# Substitutions in a minibinder against a bacterial reductase-activating protein

The target is a bacterial anaerobic ribonucleoside-triphosphate reductase-activating protein, or possibly one domain of it.

Target sequence: MNYCGIKKTDIANGLGVRVSLFVSGCRNHCPGCFQPETWDFDFGEPFTRDTEKEIMKALRPFWIQGLSILGGEPMEPENQKALLPFLKRVRRELPDKDVWLYTGYRLEDIAESPLLHYVDVLVDGPFVEAEKDAGLPFRGSRNQRIIQL

Starting minibinder: DEKFQEIIKVLVKILHKAQQRFGDKAFEELAKELEGAKSKEEMIKAIEKYKDKFKGDPTEEEVFEFLKEFVKDQ

A model of the two together, with the target as the first chain:
Amino acid sequence: MNYCGIKKTDIANGLGVRVSLFVSGCRNHCPGCFQPETWDFDFGEPFTRDTEKEIMKALRPFWIQGLSILGGEPMEPENQKALLPFLKRVRRELPDKDVWLYTGYRLEDIAESPLLHYVDVLVDGPFVEAEKDAGLPFRGSRNQRIIQL
Amino acid sequence: DEKFQEIIKVLVKILHKAQQRFGDKAFEELAKELEGAKSKEEMIKAIEKYKDKFKGDPTEEEVFEFLKEFVKDQ
Repeated sequence: MNYCGIKKTDIANGLGVRVSLFVSGCRNHCPGCFQPETWDFDFGEPFTRDTEKEIMKALRPFWIQGLSILGGEPMEPENQKALLPFLKRVRRELPDKDVWLYTGYRLEDIAESPLLHYVDVLVDGPFVEAEKDAGLPFRGSRNQRIIQL
Repeated sequence: DEKFQEIIKVLVKILHKAQQRFGDKAFEELAKELEGAKSKEEMIKAIEKYKDKFKGDPTEEEVFEFLKEFVKDQ
């Protein structure tokens, strides 16, 4: 898996002050996508054990509420495979941190994924330009949902 | 402009969490002063006013040092 960004003090992609991981790779190709460069699975840098250590260190301060996973598409099979052991580690070592995950898929289509056992809040649904609303919290279009798992 | 407002929002959220954890009114006072800041220089001056208020507690001092480094890195 590759990633294209890490924000260590993000307030835009979930509740509180967060560490946000932007993964690369997406097959959704939504019309009007804000970052089509993230469609490429080879975009950015390899997600390694050193990347995991950096994120875990950034999560430790008590004022950091949790981890957000977004970017390309975290629920692409290749990305799920890499994220599963990492999210198990986060839940095991930092049980007080929540996990938010953003996906262009619908929960109904991904409900069987073992990755969702390690996610507290799912923001699901594709970006739909006709339903764009810049005033929405944590969403780009009105069709998207914030789901407590 | 938008980056500046985002920086203030991050700092204020951190200070509100610190106030909840420690009960030290200095965190709330600094948060209010930062909300009124209109430049990076005003933010630095506001933070520097509190330089000595947190020296007595290592965990409060850790919050203060994070605020300083975050603003410097912006």

All structures and effects described here are computed predictions, and none has been checked by experiment.

## 1. Position 74

If you change Q to N at position 74 of the binder, binding to the target is predicted to go up. This is the C-terminal loop residue, and neither amide side chain holds a steady target contact. Elsewhere, binder T59 gains packing against target F62, while binder E62 loses touch with target W63. These shifts do not clearly explain the gain. The mutant becomes the working design.

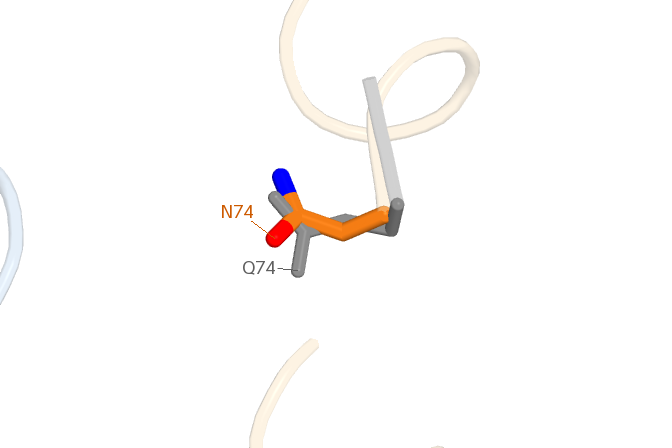
Q to N at position 74, with no target residue near enough to draw; close-ups show old side chains in gray, new ones in orange and target residues in blue. In every panel, a dashed line is a polar contact in that particular model; the text goes by what most predictions agree on, which may be fewer bonds.

## 2. Positions 17, 46 and 66

Introducing K to V at position 17, A to L at position 46 and F to D at position 66 sharply lowers predicted affinity. In helix 1, binder V17 covers target F62 and W63 as the lysine did, and position 46 in helix 3 remains off the interface. In helix 4, D66 still lies against target W63 and adds a hydrogen bond to it, but binder T59 loses target F62 and binder V63 loses target W63. Weaker packing around these rings may outweigh the new bond. The working design is unchanged.

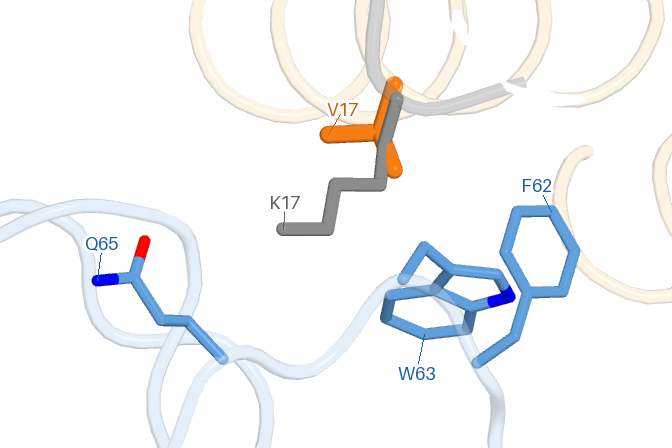
K to V at position 17, shown with target F62, W63 and Q65.

## 3. Positions 3, 16 and 66

With K to N at position 3, H to A at position 16 and F to D at position 66, modelled target engagement is reduced relative to the working design. The helix 1 positions, 3 and 16, have no lasting target contact before or after. D66 only grazes target W63, where the phenylalanine packed. Binder V10 picks up target V17, but binder T59 and V63 lose the same contacts as in mutant 2. Suspicion falls on the shared aspartate, and the mutant is set aside.

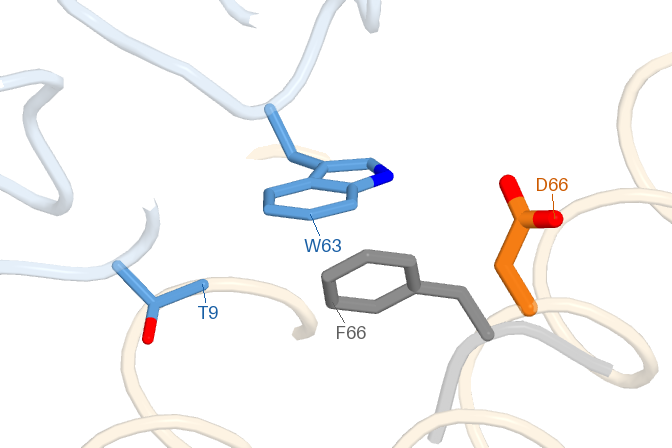
F to D at position 66, shown with target T9 and W63.

## 4. Position 66

If you change only F to D at position 66, predicted binding goes down steeply. A hydrogen bond to target W63 replaces the aromatic packing, and again binder T59 comes off target F62 and binder V63 off target W63. This substitution is therefore enough to cause a large loss in the present background. A short, charged side chain probably covers the indole poorly and is costly to shield from water. The working design keeps F66.

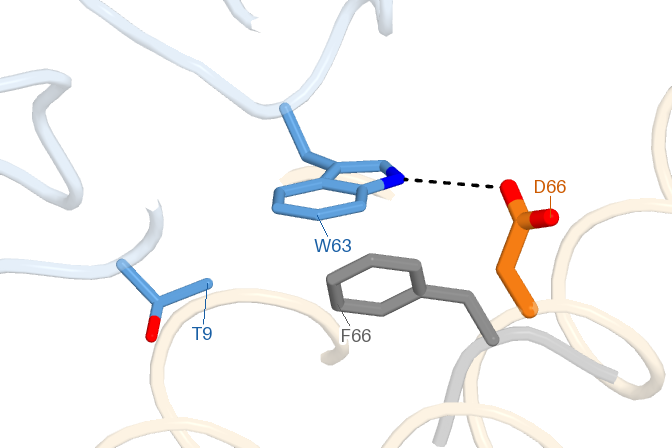
The single F to D substitution at position 66, with target T9 and W63.

## 5. Positions 10, 66 and 70

Introducing V to I at position 10, F to D at position 66 and F to V at position 70 raises predicted affinity. In helix 1, the larger I10 keeps target I11 and also reaches target T9. In helix 4, V70 only brushes target T9 and W63, whereas F70 packed against T9. D66 both hydrogen-bonds to target W63 and packs against it. Binder E6 gains target I11, although binder T59 and V63 lose their usual contacts.

The aspartate that is harmful alone thus belongs to a favorable combination. Extra bulk at 10 and less at 70 may let the helices settle differently, but neither change is tested separately. All three substitutions enter the working design.

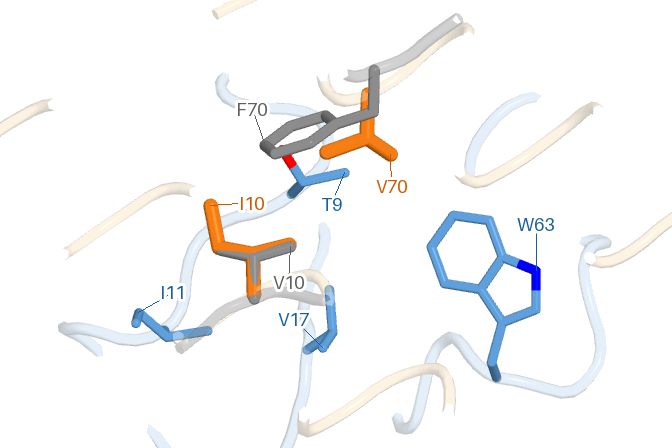
V to I at position 10 and F to V at position 70, with target T9, I11, V17 and W63.

## 6. Positions 9, 13 and 69

With K to R at position 9, K to M at position 13 and E to D at position 69, computed engagement is comparable to that of the working design. In helix 1, M13 retains the lysine's contacts with target I11 and V17 and adds target G16, while R9 loosens the hold that K9 had on target I11. Position 69 in helix 4 has no steady contact either way. The helix 1 effects may cancel, or may both be small. None of the substitutions is kept.

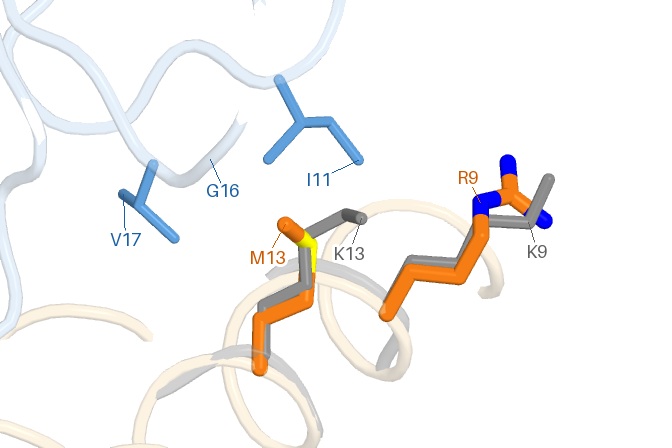
K to M at position 13 and K to R at position 9, with target I11, G16 and V17.

## 7. Positions 6, 13 and 21

If you change E to R at position 6, K to N at position 13 and R to I at position 21, all in helix 1, binding is expected to fall sharply. The binder shifts on the target. Where E6 simply packed against target I11, R6 also hydrogen-bonds to the backbone of target I11 and G14 and reaches target F138. I21 stays on target F62, but the short, polar N13 loses target I11 and V17.

Binder K17 moves from target W63 to F62, binder I7 gains target I11, and binder E62 regains target W63. Meanwhile, binder K9 leaves target I11 and binder I10 leaves target T9. The new hydrogen bonds apparently cannot pay for the disrupted packing, though no single substitution can be blamed. The working design stands.

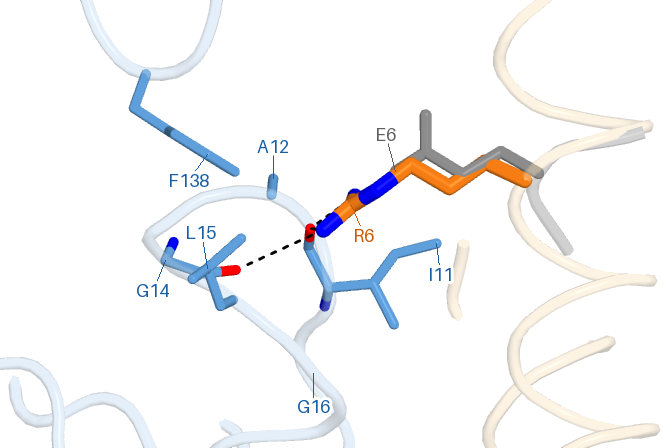
E to R at position 6, with the old binder laid onto the new pose beside target I11, A12, G14, L15, G16 and F138.

## 8. Positions 13, 17 and 19

Introducing K to M at position 13, K to V at position 17 and Q to L at position 19 increases modelled affinity. All lie in helix 1. M13 again adds target G16 to its contacts with target I11 and V17. Binder V17 packs against both target F62 and W63, whereas the lysine in this background reaches only W63. Position 19 stays off the interface. Uncharged, greasy side chains plausibly suit this nonpolar surface better than lysines, although the gain belongs to the set as a whole. This mutant is the new working design.

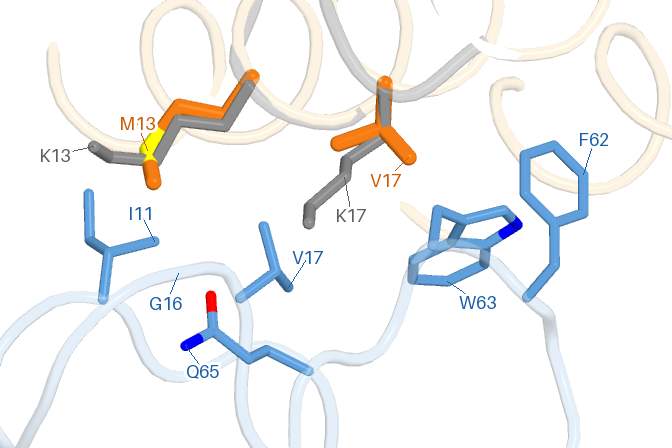
K to M at position 13 and K to V at position 17, with target I11, G16, V17, F62, W63 and Q65.

## 9. Position 54

For F to V at position 54, predicted engagement is on a par with the working design. Neither side chain at this binder loop position makes steady contact with the target, which may be why losing the ring matters little. F54 is retained.

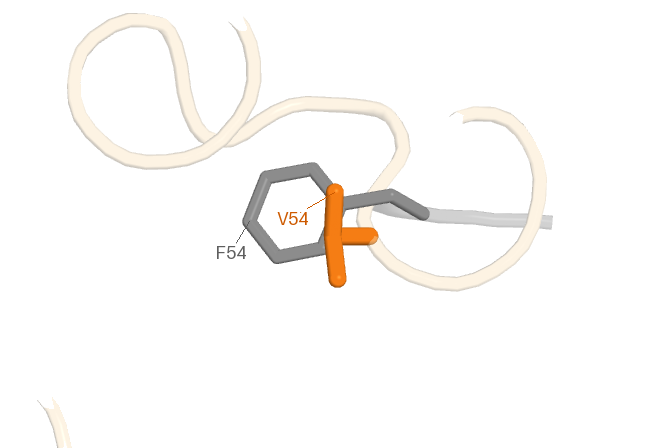
F to V at position 54, with no target residue within drawing range.

## 10. Positions 9, 35 and 59

If you change K to R at position 9, E to K at position 35 and T to A at position 59, predicted binding stays put. R9 touches target I11 more lightly than the lysine does. Position 35 in helix 2 and position 59 in helix 4 are not engaged with the target in either design, so even the charge reversal appears tolerated. The working design is unchanged.

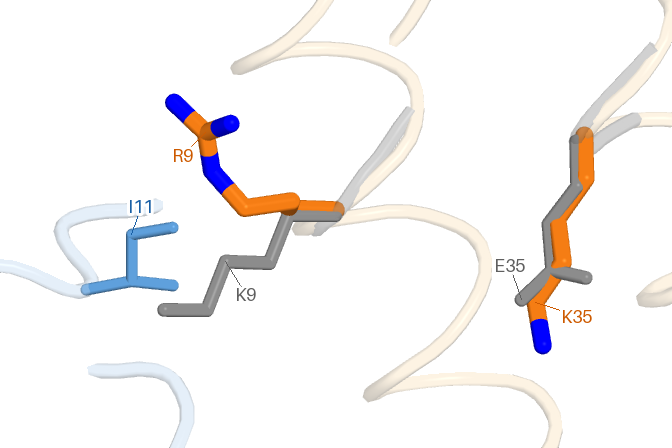
K to R at position 9 and E to K at position 35, with target I11.

## 11. Position 44

Introducing I to L at position 44 keeps computed affinity about the same. The substitution swaps hydrophobic isomers in helix 3, and neither has a persistent target contact. It is not carried forward.

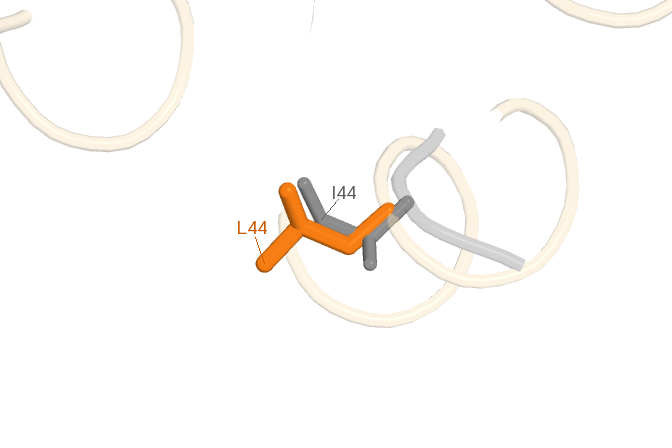
I to L at position 44, with no target residue close enough to appear.

## 12. Positions 6, 16 and 24

With E to N at position 6, H to A at position 16 and D to N at position 24, modelled engagement remains similar. The shorter N6 only skims target I11, against which the glutamate packed, suggesting that this contact contributes little. Position 16 and loop position 24 remain out of steady contact. The working design stays as it is.

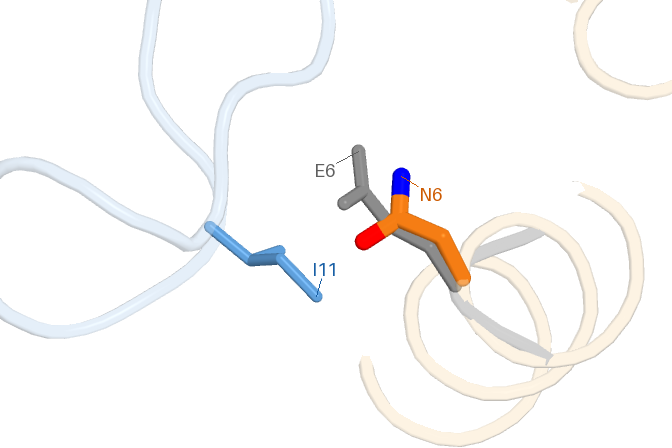
E to N at position 6, shown with target I11.

## 13. Position 14

If you change I to Y at position 14, predicted binding drops drastically. I14 in helix 1 packs against target W63, but the tyrosine mutant cannot be placed on the target with confidence, so its contacts are unknown. A likely inference is that the space beside W63 fits a branched aliphatic side chain and cannot take a bulky ring. I14 is retained.

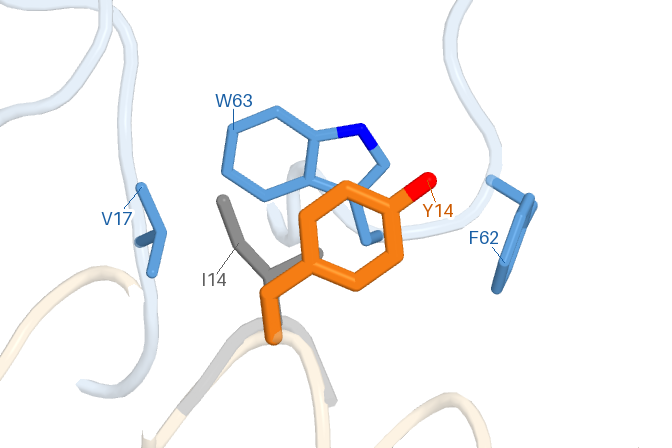
I to Y at position 14, shown with target V17, F62 and W63.

## 14. Positions 25, 44 and 46

Introducing K to P at position 25, I to L at position 44 and A to L at position 46 leaves expected affinity essentially level. None of these positions holds a target contact before or after. Proline can disrupt a helix, but position 25 is at the start of helix 2, where it is usually easier to accommodate. The mutant is not adopted.

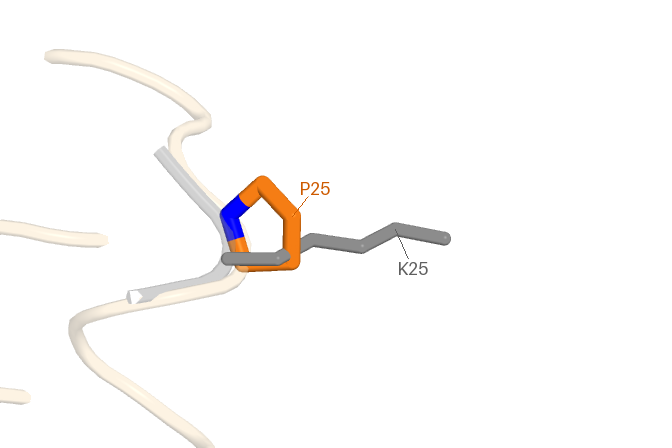
K to P at position 25, with no target residue near enough to draw.

## 15. Positions 6, 9 and 20

With E to N at position 6, K to R at position 9 and Q to R at position 20, predicted engagement is comparable to that of the working design. N6 and R9 both reduce packing against target I11 to a glancing touch, and position 20, also in helix 1, stays clear of the target. Binder I10 and M13 probably cover target I11 well enough without them. No substitution is kept.

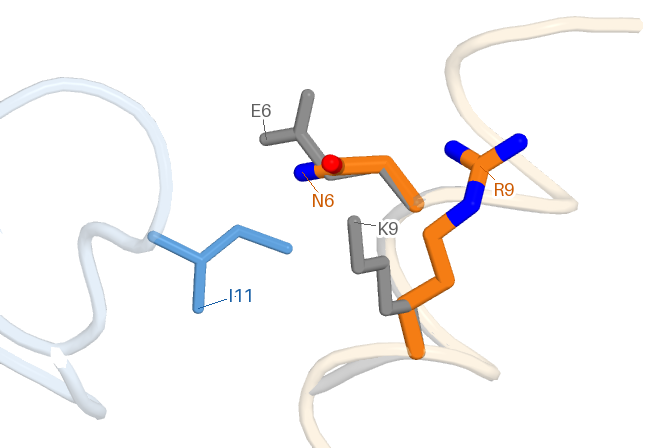
K to R at position 9 and E to N at position 6, with target I11.

## 16. Positions 9, 14 and 21

If you change K to M at position 9, I to W at position 14 and R to I at position 21, computed binding goes down severely. The original residues pack against target I11, W63 and F62, respectively, but the mutant has no reliably predicted binding position. Crowding by W14 would fit the tyrosine result. However, I21 also appears in the poorly performing mutant 7, and M9 is never tested alone, so the cause is uncertain. The working design stands.

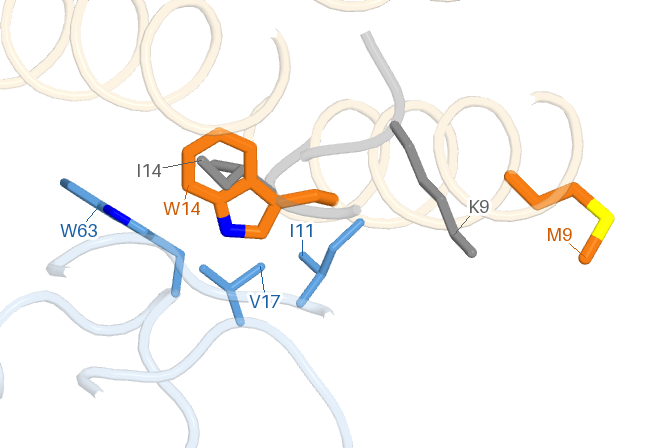
I to W at position 14 and K to M at position 9, with target I11, V17 and W63.

## Final design

Mutant 8 is the best design overall, with a confidently modelled interface and far better predicted binding than the start. It carries I10, M13, V17, L19, D66, V70 and N74. In its model, binder V70 packs against target T9, and binder N74 hydrogen-bonds to that threonine.

Final sequence: DEKFQEIIKILVMILHVALQRFGDKAFEELAKELEGAKSKEEMIKAIEKYKDKFKGDPTEEEVFEDLKEVVKDN

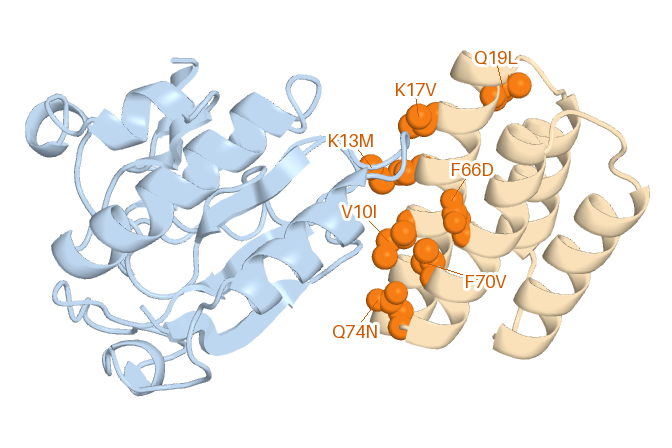
The final complex, with the target in pale blue, the binder in pale orange and side chains that differ from the start as orange spheres.

## What the target wants from a binder

The predictions favor mostly nonpolar coverage of the target loop residues T9, I11, G16, V17, F62 and W63, chiefly by binder helix 1. The preferred set is isoleucine at 10 against target T9 and I11, methionine at 13 across target I11, G16 and V17, isoleucine at 14 against target W63, and valine at 17 against target F62 and W63. Binder A18, R21, F22 and V63 complete the packing around target F62. Aspartate at 66 hydrogen-bonds to target W63, but is favored only in combination with I10 and V70.

Binder positions 6 and 9 accept some polar alternatives, and most substitutions away from the interface make little predicted difference. The models argue against large aromatic residues at 14, aspartate at 66 without its accompanying substitutions, and combinations that gain hydrogen bonds at the expense of helix 1 packing.